# A nanobody against a Skint9-like protein

The surface in question was mostly beta strand, with greasy side chains on two separate stretches of the chain and an acidic loop beside them. It belongs to selection and upkeep of intraepithelial T-cells protein 9-like, from ground squirrels and their relatives (Marmotini). All structures and effects on binding described here were computed, not measured.

The target sequence: MEILTSAIGTDIQISVQVSDTEGLLVECDSGGWFPQAEMTWRDSSGNTIPHSSKYYSQDGTGLLHLKMSVLLKNSTHGPVTCCFYNPATGQEKRAGIVIS

The starting nanobody: QVQLVESGGGSAQPGGSLRLSCAVSGSISNISAMGWFRQAPGKQRELVARIINYNGRINYADSVKGRFTISRDNGWNTVYLQSNSLKPEDSAVYYCNVIEIDVAELTVYHYWGQGTQVTVSS

Co-folded model of the target and the binder:
């Protein structure tokens, strides 16, 4: 039996849609993580943005597929970045969108 | 070049009606939503009504529900706001807005009109 101590996740996929409530719903997802990564949203100034939701699921090998969403208000402009970070390995994946 | 031109603003008495129109022209291929915002003096711009393309859902601000109706033409070239039972609190500059999501560039574009004034006498 092999014990998996850490794994680097896949590249982040971003999806964007207009929210049913107000603003934009942005979601990032990435699979293959172990242990669970720290997941953050950052605005153009580098400040964290509170997430709307976080989800994870475990596959048959014990690796995690991570999803995180943010609801962006209509006043949001500039780059918005999703970051998944594994503090055990120092590995990081980033993806972003630009609100013009 | 994308242009949004509002029309139909003006003055109304309380309880009256106005119909706003916004003509959308230019090269835009991926309209994700279109709608109306308004801004009164000293206040932030707020959503009034929006049609979302992919599911057809319409969002209304609570303050206008039952009084305002948003609609569009089949070609997405014009969006309308039928504004009934107007109140002095509805006085504002009304802006047309279109959202384009460009997945290839990972960019969301907001397009705005220049605005049309709605004034409801007190």

Residues are numbered sequentially along each chain, not by an antibody scheme. At the outset, the binder's CDR3 paired backbone to backbone with the target's V98 and S100, while CDR2 met the target's V18, D20 and N74. Each variant was built on the best design so far, the template.

## Along the CDR loops

The first variant combined I to T at position 28, S to A at 32 and L to M at 106. It was predicted to bind about as avidly as the template. Positions 28 and 32 contributed little contact before or after. Methionine kept leucine's contacts with the target's I97 and V98 and also reached I14, without evident benefit.

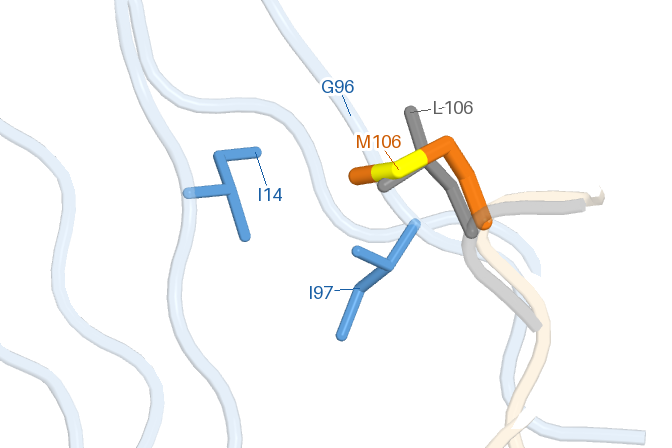
L to M at position 106 near the target's I14 and I97, with the old side chain gray, the new one orange and target residues blue. In every panel, a dashed line is a polar contact in that particular model; the description keeps to bonds found in a majority of the models.

Per the model, R to K at position 50, N to D at 59 and Y to W at 109 probably impaired recognition. No reliable pose emerged. The binder's R50 had hydrogen-bonded to the target's N74, and its N59 to the backbone of D20. A shorter base or an acid facing an acid might explain the loss.

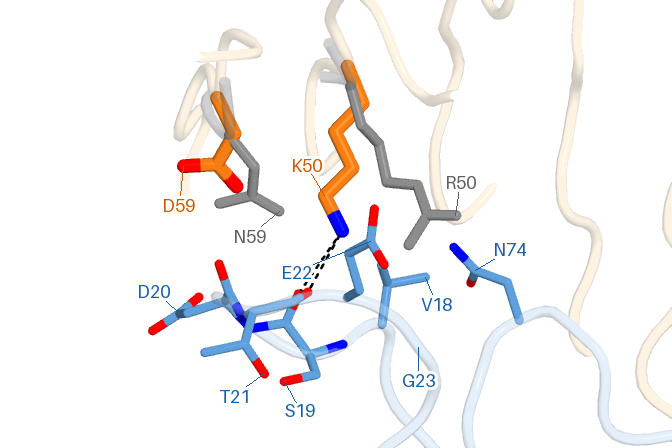
R to K at position 50 and N to D at 59, near the target's V18, D20 and N74.

My reading of the prediction is that Y to M at position 54, R to S at 57 and L to Y at 106 left binding about unchanged. Tyrosine preserved the contacts of position 106, and methionine gave up only a glancing touch. Surprisingly, the target's D20 lost both its salt bridge to position 57 and its hydrogen bond to the binder's N55 without net cost.

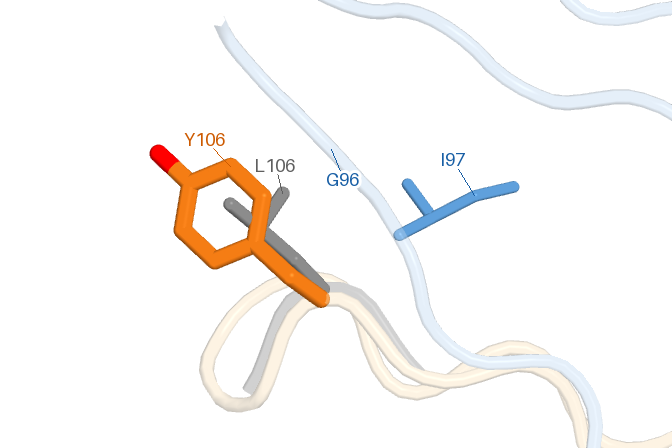
L to Y at position 106, beside the target's G96 and I97.

Let's talk about H to N at position 110. It helped predicted binding, and this variant became the template. Both residues made the same backbone hydrogen bond with the target's S100, and the binder's neighbouring Y109 actually loosened from that serine. The contacts don't explain the gain.

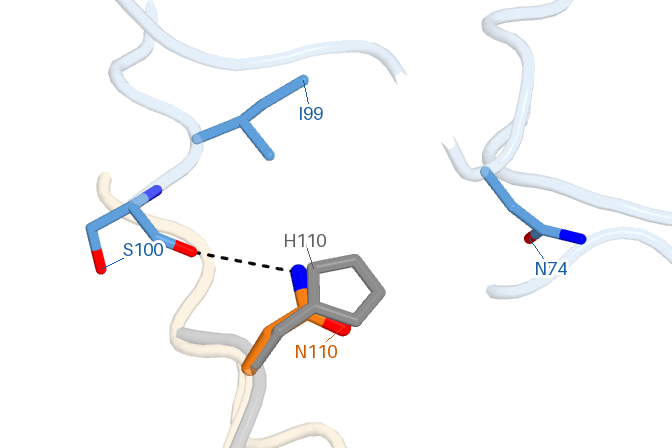
H to N at position 110, near the target's N74, I99 and S100.

The binder with S to G at position 32, R to K at 57 and T to R at 107 was expected to bind more avidly than the template, and replaced it. Arginine still lay against the target's V98 and added a hydrogen bond to S100. Lysine retained the salt bridge to D20, and glycine, like serine, only grazed V18. The new bond may have helped, but no mutation was isolated.

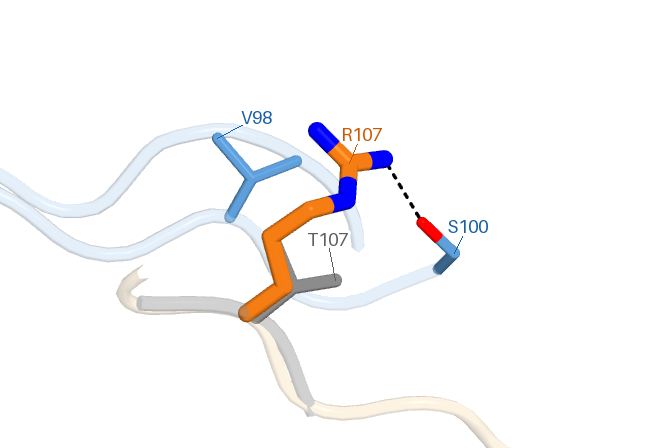
T to R at position 107, with the target's V98 and S100.

In the model, G to N at position 56, L to A at 106 and Y to R at 109 probably left recognition intact. Alanine lost leucine's contact with the target's I14 and I97 but kept the backbone bond to V98, suggesting that the main chain mattered more here. Positions 56 and 109 stayed peripheral.

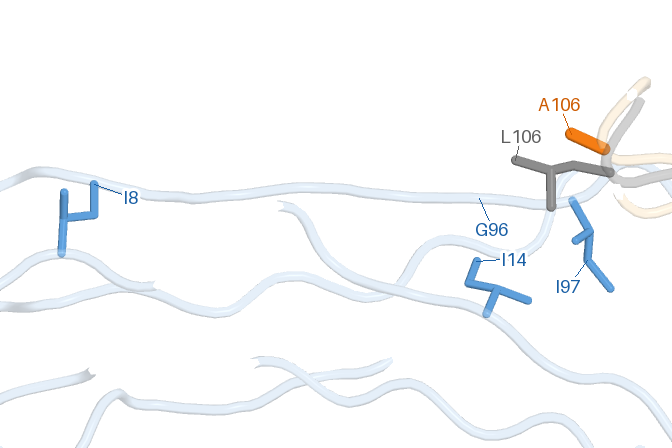
L to A at position 106, near the target's I14 and I97.

## Around the target's V16 to V18

Judging by the prediction, G to M at position 32 weakened binding greatly. Where glycine had just brushed the target's V18, methionine pressed against V16, Q17 and V18. Meanwhile, the binder's R50, N55 and N59 lost their hydrogen bonds to N74 and D20, although R50 found the backbone of S19. I infer that the extra bulk pushed CDR2 out of position.

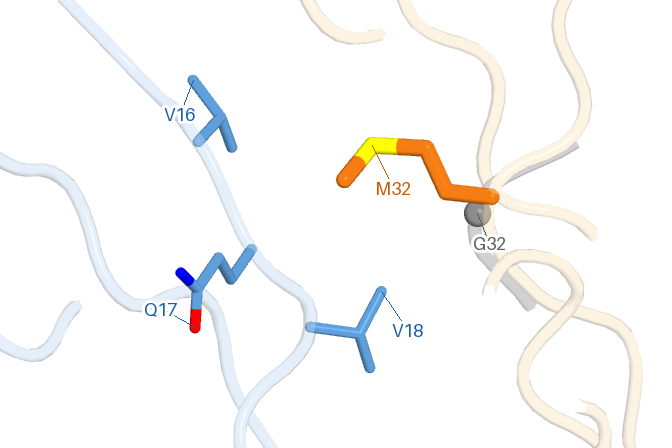
G to M at position 32, with the target's V16, Q17 and V18.

Consider Y to K at position 54, L to A at 106 and Y to R at 109. Together they made little difference to predicted binding. Lysine traded tyrosine's packing against the target's Q17 for a hydrogen bond to it. Alanine lost I14 but this time still touched I97, and its backbone pairing held.

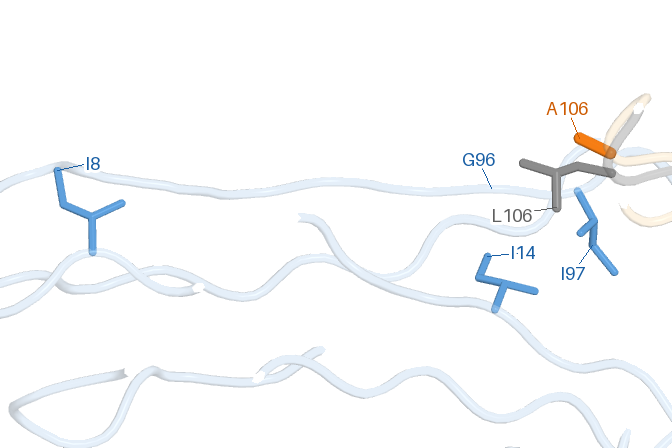
L to A at position 106, near the target's I8, I14 and I97.

The binder with Y to K at position 54, V to A at 103 and L to N at 106 was predicted to bind more avidly, and became the template. Lysine again bonded to the target's Q17, while position 103 stayed out of contact. Asparagine gave up I97 but kept I14 and the bond to V98, and the binder's V108 now reached the target's V16 and I97. That fuller hydrophobic seating may explain the gain, since the same lysine had brought no net improvement in the previous combination.

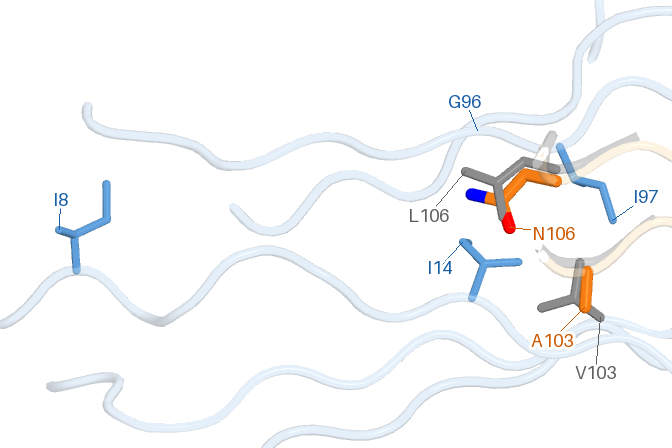
L to N at position 106 and V to A at 103, with the target's I14 and I97.

## The target's D20 loop and its neighbours

Per the model, N to L at position 55 probably impaired recognition. Leucine could not replace asparagine's hydrogen bond to the target's D20 and made no lasting contact. Bonds from the binder's R50, K54 and N59 vanished too. Because an earlier variant had tolerated losing the N55 bond, the wider disruption may have been the real cost.

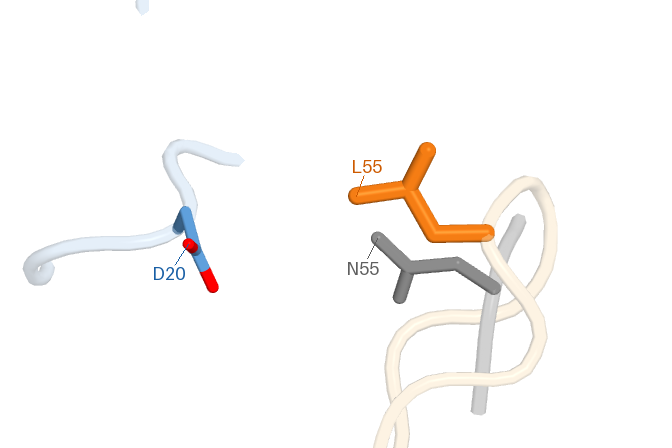
N to L at position 55, beside the target's D20.

I take from the prediction that I to L at position 52, N to V at 59 and N to D at 106 weakened binding sharply. Leucine kept isoleucine's contacts, but valine's side chain could not bond to the backbone of the target's D20, and the binder's N55 let go as well. Aspartate shifted from the target's I14 to I97, while the binder's V108 lost the target's I97 and I99. Either region could have been responsible.

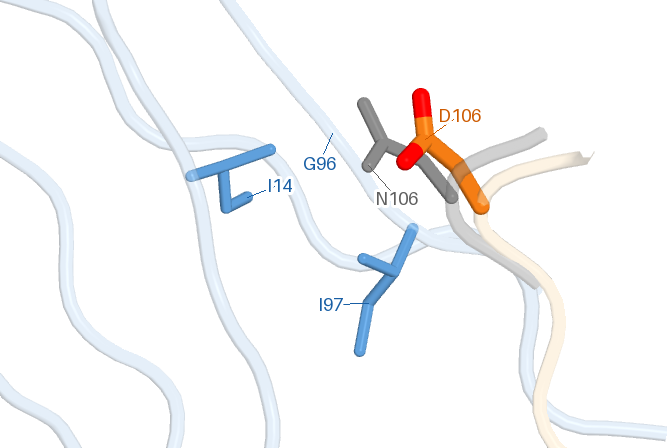
N to D at position 106, with the target's I14 and I97.

Let's turn to A to S at position 33, R to M at 50 and K to E at 54. They hurt predicted binding badly, and the model could not place the binder with confidence. The original residues had touched the target's V18 and bonded to N74 and Q17, respectively. Removing two positive charges and adding a negative one plausibly suited this acidic surface poorly.

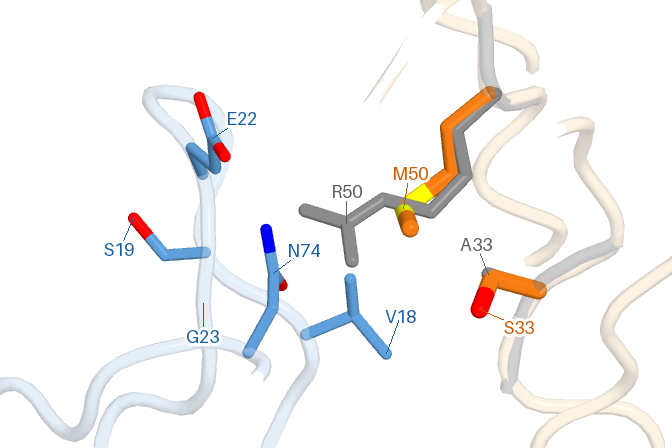
R to M at position 50 and A to S at 33, overlaid on the template's pose near the target's V18, E22 and N74.

The binder with N to D at position 55 was expected to bind less avidly than the template. A hydrogen bond to the target's D20 gave way to two negative charges close together. The shape hardly changed, so repulsion is the likely explanation.

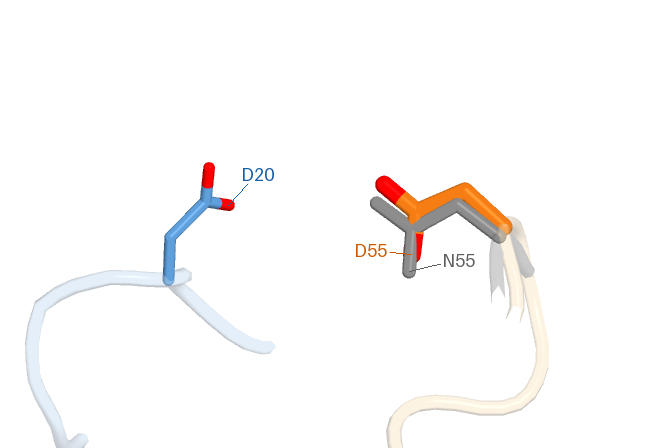
N to D at position 55, facing the target's D20.

## The paired strand and CDR2

In the model, N to P at position 110 probably impaired recognition. Proline rested against the target's I99, but the backbone bond to S100 disappeared, as did the bond from the binder's R50 to N74. Proline lacks an amide hydrogen and restricts the main chain, which probably frayed the strand pairing.

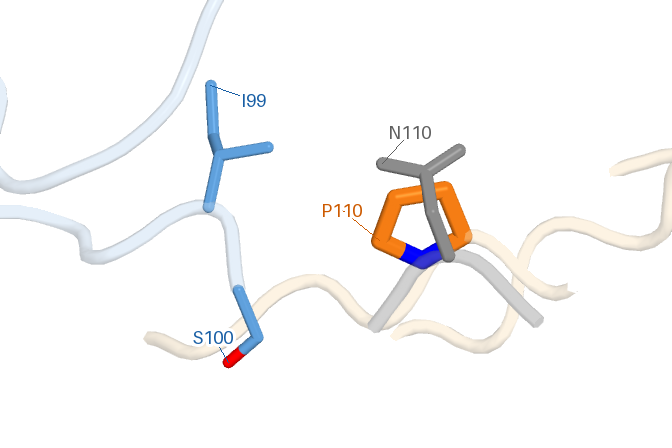
N to P at position 110, with the target's I99 and S100.

Going by the prediction, N to I at position 55, K to L at 57 and N to I at 59 weakened binding severely. Two hydrogen bonds and a salt bridge to the target's D20 were lost, and of the three new side chains only I59 sat firmly against it. The aspartate was apparently left without polar partners.

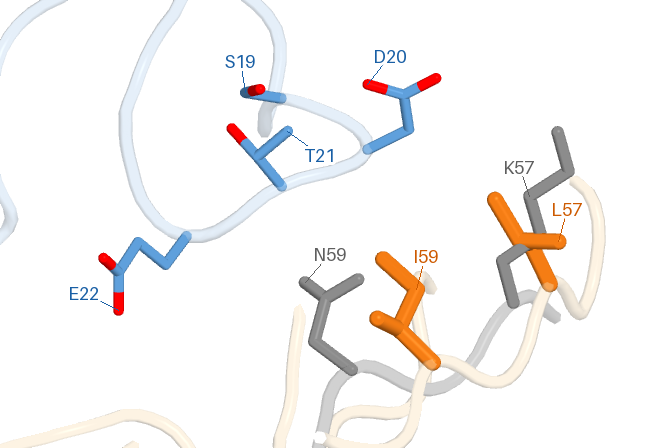
N to I at position 59 and K to L at 57, near the target's S19 to E22.

Take K to R at position 57, a return to the starting residue. It didn't appreciably change predicted binding. Arginine lay less closely against the target's D20 but kept the salt bridge, so either base seemed to serve.

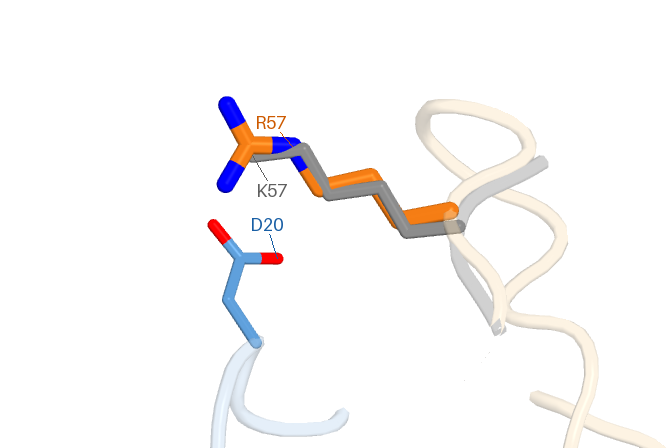
K to R at position 57, beside the target's D20.

The binder with I to H at position 52, N to Y at 106 and V to Q at 108 was predicted to bind far less avidly, and yielded no trustworthy pose. Isoleucine had covered the target's V18 and D20, and valine had nestled among the target's V16, L24, I97 and I99. Tyrosine at 106 had been tolerated earlier, so I suspect the polar replacements at these two hydrophobic positions.

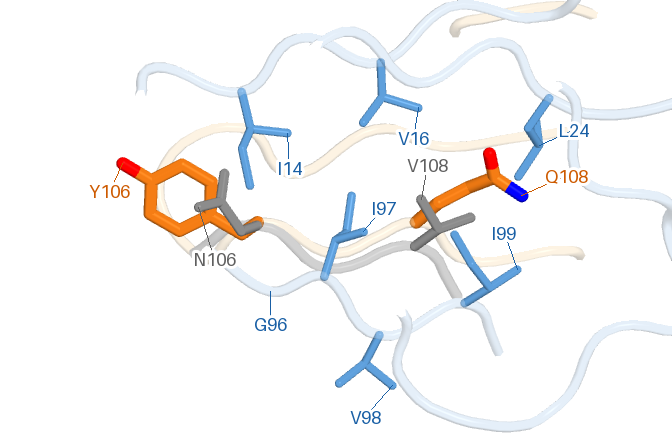
V to Q at position 108 and N to Y at 106, among the target's I14, V16, L24, I97 and I99.

## The interface as a whole

The best design carried G32, K54, K57, A103, N106, R107 and N110. It was predicted to bind far better than the start, with a confidently modelled interface.

Its sequence: QVQLVESGGGSAQPGGSLRLSCAVSGSISNIGAMGWFRQAPGKQRELVARIINKNGKINYADSVKGRFTISRDNGWNTVYLQSNSLKPEDSAVYYCNVIEIDAAENRVYNYWGQGTQVTVSS

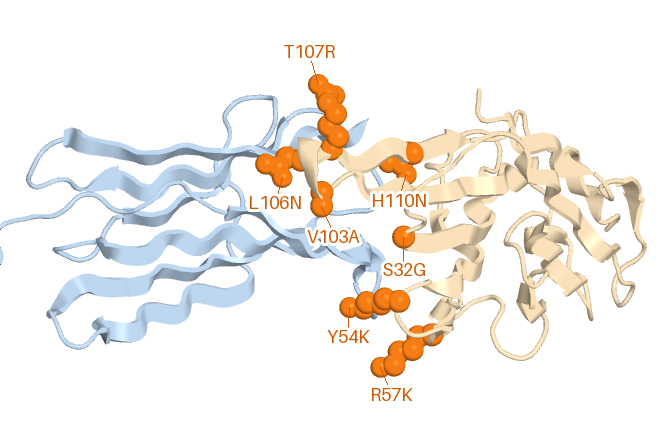
The final complex, with the target pale blue, the binder pale orange and side chains that differ from the start as orange spheres.

The predictions favor a CDR3 that pairs with the target's V98 and S100 through the backbone of binder positions 106, 108 and 110. Position 106 accepted varied side chains, 110 did best with asparagine, and valine at 108 filled the target's hydrophobic patch. The binder's A33, I52 and I99 covered the target's V18, with a small residue preferred at nearby position 32.

Around the target's D20, the predictions favor neutral hydrogen-bonding residues at binder positions 55 and 59. Either base suited 57, though its salt bridge appeared dispensable in one variant. Arginine at 50, facing the target's N74, seems worth keeping, although positions 50, 52, 59 and 108 were never changed alone. The predictions argue against bulk at 32, proline at 110, and acidic or greasy replacements for the asparagines facing D20.